User: The target is a MoaD/ThiS family protein from Gammaproteobacteria, or one domain of it: MKIFLSYINNSKTHLKEFEVAEGSTVKDLLEHNEVRHLIKKQQNHDYKIGVNGEILDGKFFPKPDKYRLNEGERVEFYGPLKVDPKENRKKRSS

The starting antibody Fv is: VH: QVQLVQSGAEVKKPGASVKVSCKASGYTFDIYFDSWVRQAPGQGIEWMGWIITDDYIMNYAQKVQGRVTMTTDRSTSTAYMDLRSLRSDDTAVYYCARKVRKKDPNGRRVVLDLVWGQGTTVTVSS VL: DVVMTQSPLSLPVTLGQPASISCRSSQSLLLGGGIDFLNWFQQRPGQSPRRLIYKGSNRDSGVPDRFSGSGSGTDFTLKISRVEAEDVGFYYCMQYLLLALTFGGGTKVEIK

Predicted structure:
């Protein structure tokens, strides 16, 4: 099924399409090889995940490991706005 | 019944900084987005950025990138927007807006509500 | 960034008559799930903005039935079926397809 990922990299916003298996969770999407390449640096910091503008906080919406994706949904990765050279080096060494 | 109350009007000189506050009341603690926009006299609405209150995750408009810092204080339910190196074209009314979640009467659907502060006039003049 | 273009910039209308405001985006706001990532806002004179329409066509809570949103993809319309005096003010479209939000330039609705 088609899923869209919205994320920020180098102060620019991006929206990319992915094909995932039917019944995939948001966690499964975030562990997808192509997705990991796009957001790996930011996953080493505190982040939040949304779907179609709603945060997956485990209160009003399930957390990412419990949210089953539907066809055409937009997943939003909310990471650090800007990673300076020092923070970027720390992230790479972890 | 969430209300957002912003700090009072400010008059600044070019090169100074301003910090606008936006305090929520009537709200139980939750993860929420605070967005900041501004509106110059006689002009349209310009987005300045948003912040997620739990983790200080933020996204700033390119025009103000490097001059703006958005923060939150969870203990007081207050968001802040600090704009530095002020110019005369930063003269505007600054608004905060908060995305609030609530369930419908049946408890099945989450309904998005968008609440706005009353605005803060910032005047930058030599 | 997605550029949002509104027309007209000024819209004088007679009370009780319809009004129509156009918004065009530089790229499609429609995703495969059938969601258009577009909101409409009203700003009455001297007031804060108020959301009227979300997801292109859904009326927000407490918004009168005379307001409707239509269109999809790149072309959107806000309609007021019968303009009332309280509808005077500015109307803005906004895209939220990307995480960097952008507003249209606004349309001033006034009674002639």
């Amino acid at each position: 099924m088609k899923i869209f990922l919205s994320y920020i990299n180098n102060s620019k916003t991006h929206l990319k399409e992915f094909e995932v298996a039917e019944g995939s969770t948001v966690k499964d999407l975030l562990e997808h090889n192509e997705v990991r390449h796009l957001i790996k640096k930011q996953q080493n910091h505190d982040y939040k995940i949304g779907v179609n503008g709603e945060i997956l906080d485990g209160k009003f919406f399930p957390k990412p490991d419990k949210y089953r994706l539907n066809e055409g949904e937009r997943v939003e990765f909310y990471g650090p706005l800007k990673v300076d050279p020092k923070e970027n080096r720390k992230k790479r060494s972890s | 019944q969430v209300q957002l109350v912003q700090s009072g009007a400010e008059v600044k000189k070019p090169g100074a900084s301003v910090k606008v506050s936006c305090k929520a009341s009537g709200y139980t603690f939750d993860i929420y987005f605070d967005s900041w926009v501004r509106q110059a006299p006689g002009q349209g609405i310009e987005w300045m950025g948003w912040i997620i209150t739990d983790d200080y995750i933020m996204n700033y408009a390119q025009k103000v990138q490097g001059r703006v810092t958005m923060t939150t204080d969870r203990s007081t339910s207050t968001a802040y927007m600090d704009l530095r190196s002020l110019r005369s074209d930063d003269t505007a009314v600054y608004y905060c807006a908060r995305k609030v979640r609530k369930k419908d009467p049946n408890g099945r659907r989450v309904v998005l509500d968008l609440v706005w502060g009353q605005g803060t006039t910032v005047t930058v003049s030599s | 960034d997605v550029v949002m273009t509104q027309s007209p910039l000024s819209l004088p209308v007679t009370l009780g008559q319809p009004a129509s405001i156009s918004c065009r985006s530089s790229q499609s706001l429609l995703l495969g799930g059938g969601i258009d990532f577009l909101n409409w806002f009203q700003q009455r004179p001297g007031q804060s903005p108020r959301r009227l329409i979300y997801k292109g066509s859904n009326r927000d809570s407490g918004v009168p039935d005379r307001f409707s949103g239509s269109g999809s993809g790149t072309d959107f319309t806000l309609k007021i079926s019968r303009v009332e005096a309280e509808d005077v003010g500015f109307y803005y479209c906004m895209q939220y397809l990307l995480l960097a939000l952008t507003f249209g330039g606004g349309t001033k609705v006034e009674i002639k």

Where is the site?

Reply: It spans strands bearing T13, R74 and Y78, and loops bearing E54, I55 and F60. Numbering is sequential along each chain, and residues not marked heavy or light are the target's. Every structure and effect here is computed by a model, with nothing measured in a lab. Each round is compared with the template, the best design so far.

User: What do heavy D55N and light F37V do?

Reply: Heavy D55 forms a salt bridge with K48, close to the like-charged D46, and light F37 packs against R74. The modelled interface deteriorates. Neither replacement holds a contact, so either loss could be responsible.

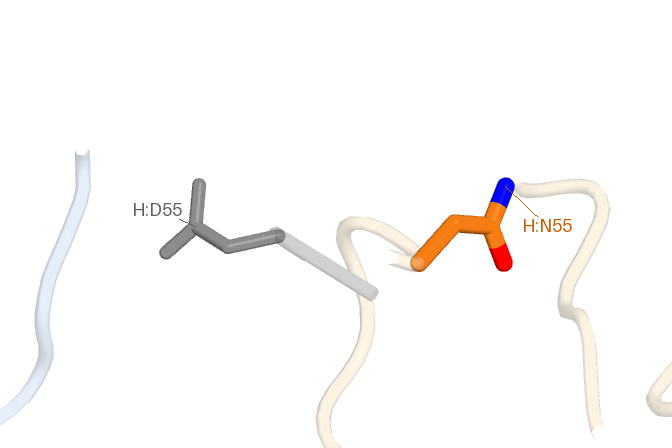
Heavy D55N, with the old binder overlaid on the new pose and no target residue near enough to draw; close-ups show old side chains gray, new ones orange and the target blue. Only one of the repeated predictions is pictured each time, with dashes for its possible hydrogen bonds; only those that persist from model to model count as bonds in the text.

User: And heavy D55S with heavy R109P?

Reply: Heavy D55 pairs with K48 as before, while heavy R109 has no lasting partner. This design is predicted to bind better and becomes the template. The serine makes no stable contact, and the proline grazes F60 and F61. The salt bridge seems dispensable, perhaps because D46 repels the aspartate, and proline may stiffen CDR-H3.

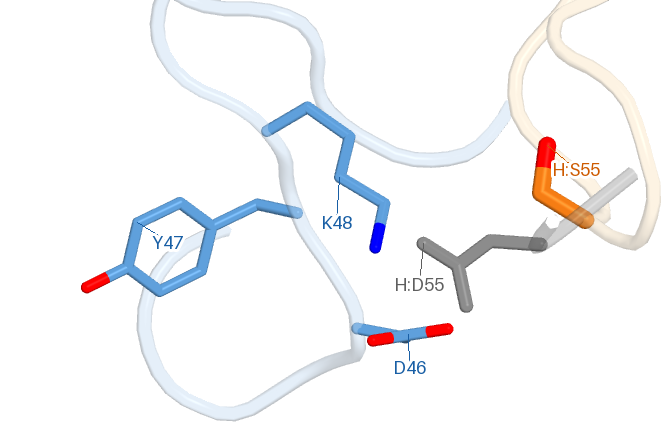
Heavy D55S with D46, Y47 and K48.

User: What about heavy R101Y and light A100Q?

Reply: Heavy R101 bridges to E54 and D57 and rests on F60; light A100 brushes T13. The score is about level, so the template stays. Tyrosine keeps only the F60 contact, and glutamine still brushes T13. Aromatic packing may offset the lost salt bridges.

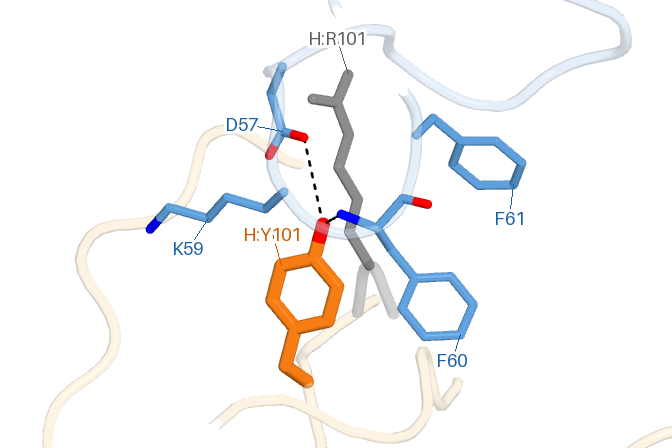
Heavy R101Y with D57, K59, F60 and F61, the old binder overlaid on the new pose.

User: Heavy W50F, heavy M58K and light F37Y?

Reply: Heavy W50 lies against I8 and Y78, heavy M58 against L81, and light F37 against N52 and R74. The variant is far inferior by the score. Phenylalanine retains only Y78 and lysine scarcely reaches L81, although tyrosine keeps R74 and hydrogen-bonds to N52. Thinner hydrophobic packing is a plausible cause.

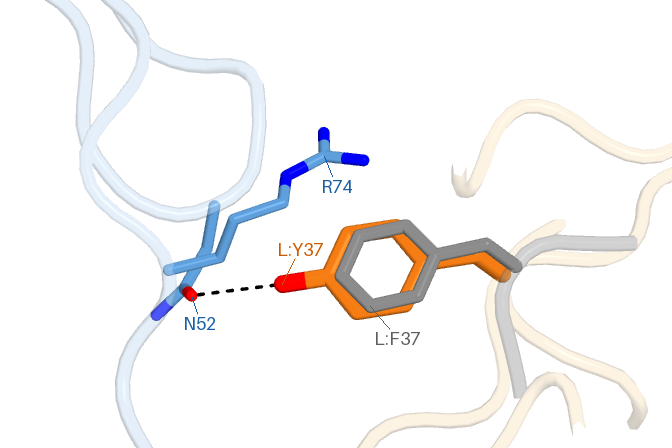
Light F37Y with N52 and R74.

User: How do heavy D30N and heavy V110P fare?

Reply: Heavy D30 touches F60 near the like-charged D57, and heavy V110 has no regular partner. Predicted binding is worse. Asparagine keeps F60 and removes the repulsion, while proline touches nothing consistently, so the contacts leave this unexplained.

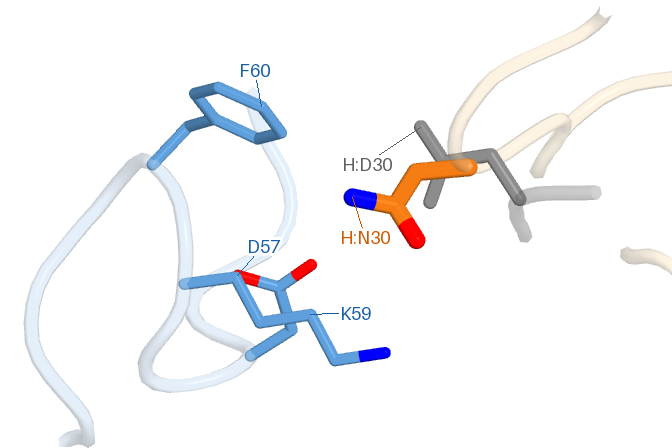
Heavy D30N with D57, K59 and F60.

User: And heavy D30E with light L97F?

Reply: Heavy D30 sits as before; light L97 packs on L15, its backbone hydrogen-bonded to R74. The modelled interface is essentially unchanged, and neither substitution is kept. Glutamate leaves F60 but remains near D57. Phenylalanine preserves the leucine's contacts, as suits a bond made through the backbone.

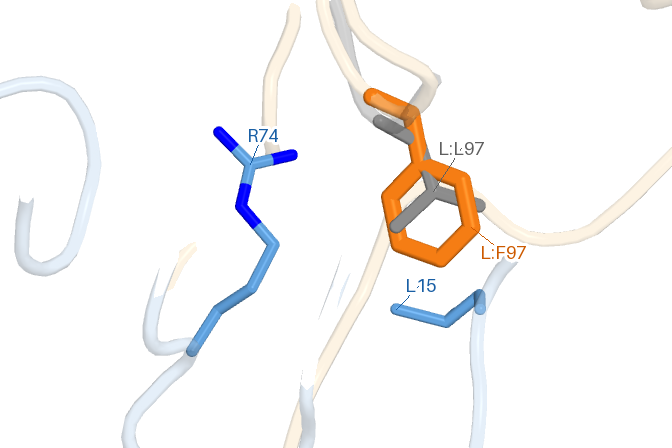
Light L97F with L15 and R74.

User: What happens with heavy F33G and heavy I52L?

Reply: Heavy F33 covers I55 and Y78, and heavy I52 meets K48 and Y78. The result is inferior by the score. The pose shifts, with leucine keeping its partners and glycine touching nothing. Removing the ring from this hydrophobic patch is the likelier cause.

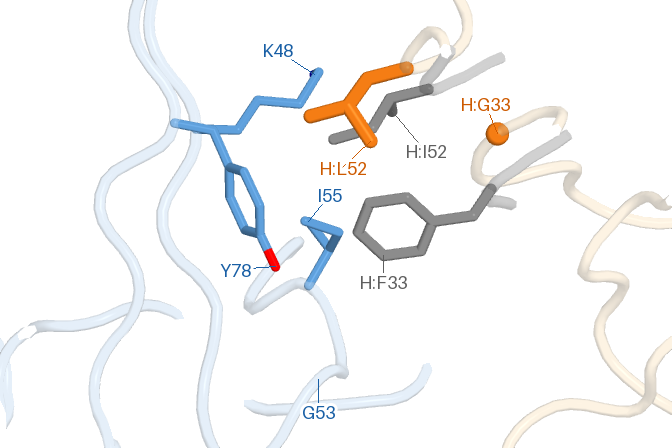
Heavy I52L and F33G with K48, G53, I55 and Y78.

User: Heavy I52N, heavy R101G and light L97F?

Reply: Heavy I52 contacts K48 and Y78; heavy R101, E54, D57 and F60; light L97, L15 and R74. The modelled interface deteriorates sharply. No reliable pose emerges. Light L97F appears tolerated earlier, so suspicion falls on the heavy substitutions, which strip away packing and charge pairing.

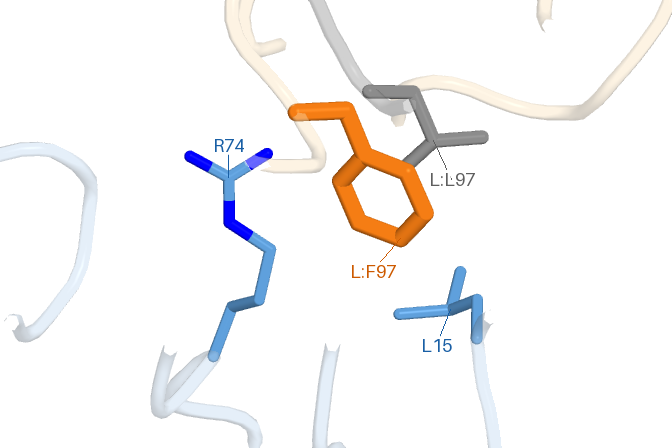
Light L97F with L15 and R74, the variant overlaid on the template's pose.

User: What of heavy R101Y with light L98D and light L99F?

Reply: Heavy R101 has those same partners, light L98 skims T13 and L15, and light L99 packs on I8, T13 and Y78. The modelled interface improves, and all three enter the template. Tyrosine hydrogen-bonds to E54 and lies against F60 and F61. Aspartate hydrogen-bonds to T13. Phenylalanine keeps the leucine's partners, adds S6, Y7 and E76, and makes a backbone hydrogen bond to T13. Fuller coverage of the strands probably helps, though no substitution is tested alone.

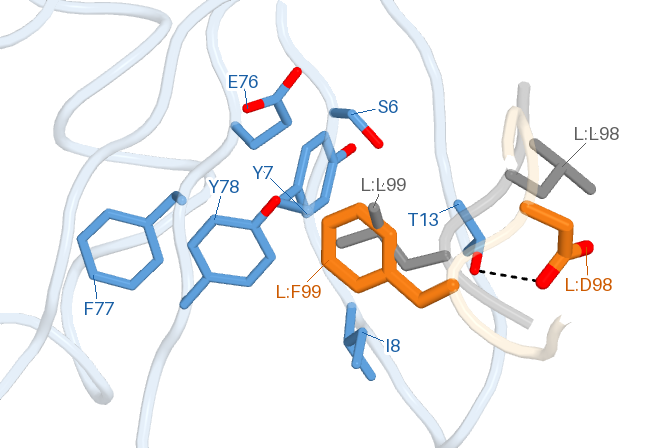
Light L99F and L98D with S6, Y7, I8, T13, E76, F77 and Y78.

User: Heavy K99H and light D98G?

Reply: Heavy K99 forms a salt bridge with E54, and light D98 bonds to T13. The pair is predicted to bind worse. Both interactions vanish, probably because histidine is shorter and mostly uncharged, and glycine has no side chain to offer.

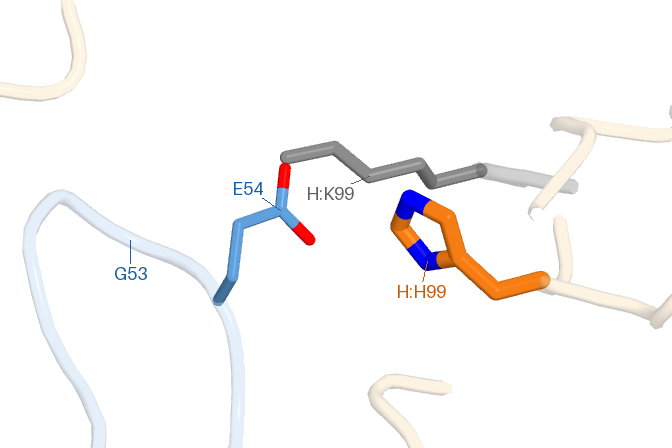
Heavy K99H with G53 and E54.

User: How about heavy I57E and heavy P109W?

Reply: Heavy I57 nestles among Y47, K48, Y78, G79 and P80, while heavy P109 now packs on F60 and F61. By the score, this is greatly inferior. The model finds no dependable pose. Glutamate may be ill-suited to that largely nonpolar niche, or tryptophan too bulky.

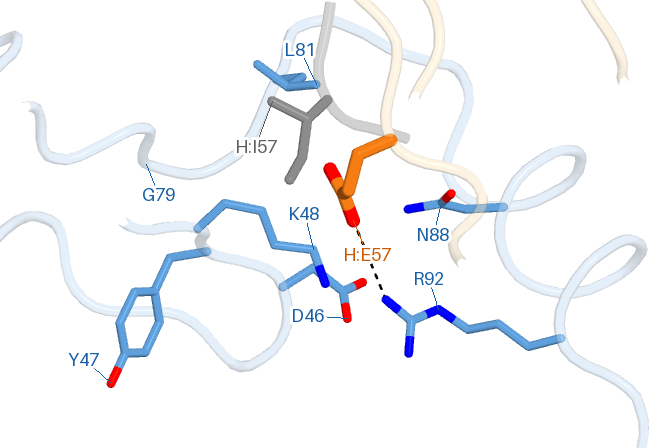
Heavy I57E with D46, Y47, K48, G79, L81, N88 and R92.

User: And heavy Y32T with light I35N?

Reply: Heavy Y32 has no persistent contact, and light I35 leans on N52. The design is superior by the score and becomes the template. Threonine just reaches I55 and asparagine lets go of N52; elsewhere, heavy D30 gains F60 and light L31 gains L15. These small shifts do not clearly explain the gain.

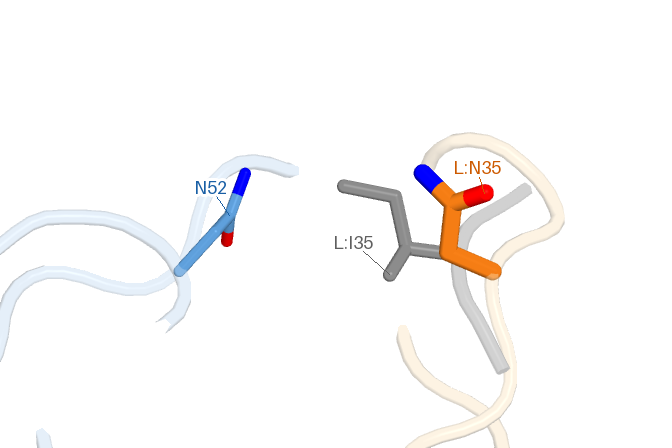
Light I35N with N52.

User: What do heavy I31D and heavy K102G do?

Reply: Heavy I31 lightly touches I55, and heavy K102 lightly touches F60. The modelled interface deteriorates. Contacts stay marginal, with aspartate near K48, I55 and D57, and glycine near F60. Repulsion from D57 or a looser CDR-H3 could be responsible.

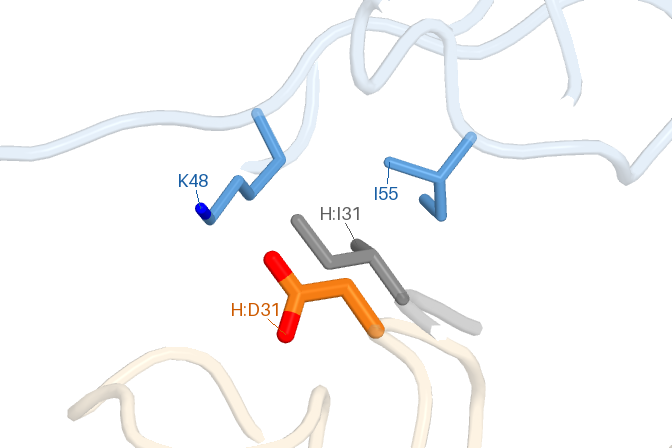
Heavy I31D with K48 and I55.

User: Heavy I52Y and heavy K99D?

Reply: Heavy I52 fits between K48, I55 and Y78, and heavy K99 pairs with E54. Predicted binding is much worse. No pose is trustworthy, but tyrosine may crowd the patch, and aspartate would confront E54 with a like charge.

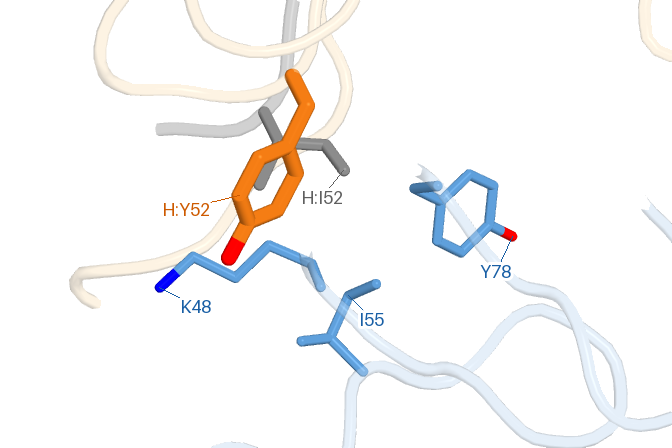
Heavy I52Y with K48, I55 and Y78.

User: And heavy I52E with heavy P109I?

Reply: Heavy I52 occupies that same patch, and heavy P109 rests on F60 and F61. The modelled interface deteriorates severely. Again the model cannot place the binder with confidence. Burying a charge or losing proline's rigidity might account for it.

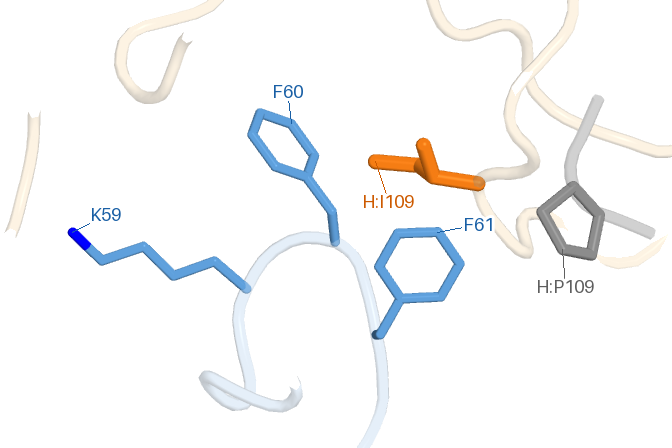
Heavy P109I with K59, F60 and F61.

User: Which design is best overall?

Reply: The template from round twelve, carrying heavy Y32T, D55S, R101Y and R109P with light I35N, L98D and L99F. It has a confident modelled interface and is predicted to bind far better than the start. Its sequence is: VH: QVQLVQSGAEVKKPGASVKVSCKASGYTFDITFDSWVRQAPGQGIEWMGWIITDSYIMNYAQKVQGRVTMTTDRSTSTAYMDLRSLRSDDTAVYYCARKVYKKDPNGRPVVLDLVWGQGTTVTVSS VL: DVVMTQSPLSLPVTLGQPASISCRSSQSLLLGGGNDFLNWFQQRPGQSPRRLIYKGSNRDSGVPDRFSGSGSGTDFTLKISRVEAEDVGFYYCMQYLDFALTFGGGTKVEIK

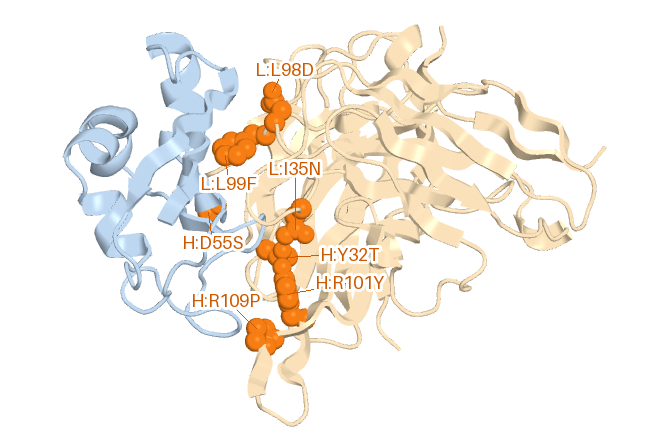
The whole final complex, target pale blue and binder pale orange, with side chains that differ from the start as orange spheres.

User: What does this target want from a binder?

Reply: The predictions favor hydrophobic cover around Y78: aromatics at heavy 33, heavy 50 and light 99, and isoleucines at heavy 52 and 57, with heavy M58 on L81. They favor lysine at heavy 99 for E54, heavy Y101 and P109 against F60 and F61, a hydrogen-bonding residue at light 98 for T13, and light F37 on R74, which the CDR-L3 backbone also holds.

They argue against stripping the ring from heavy 33, placing polar or bulky residues at heavy 52, putting acids at heavy 31, 57 or 99, and replacing heavy P109. Since substitutions always come in groups, each preference remains an inference.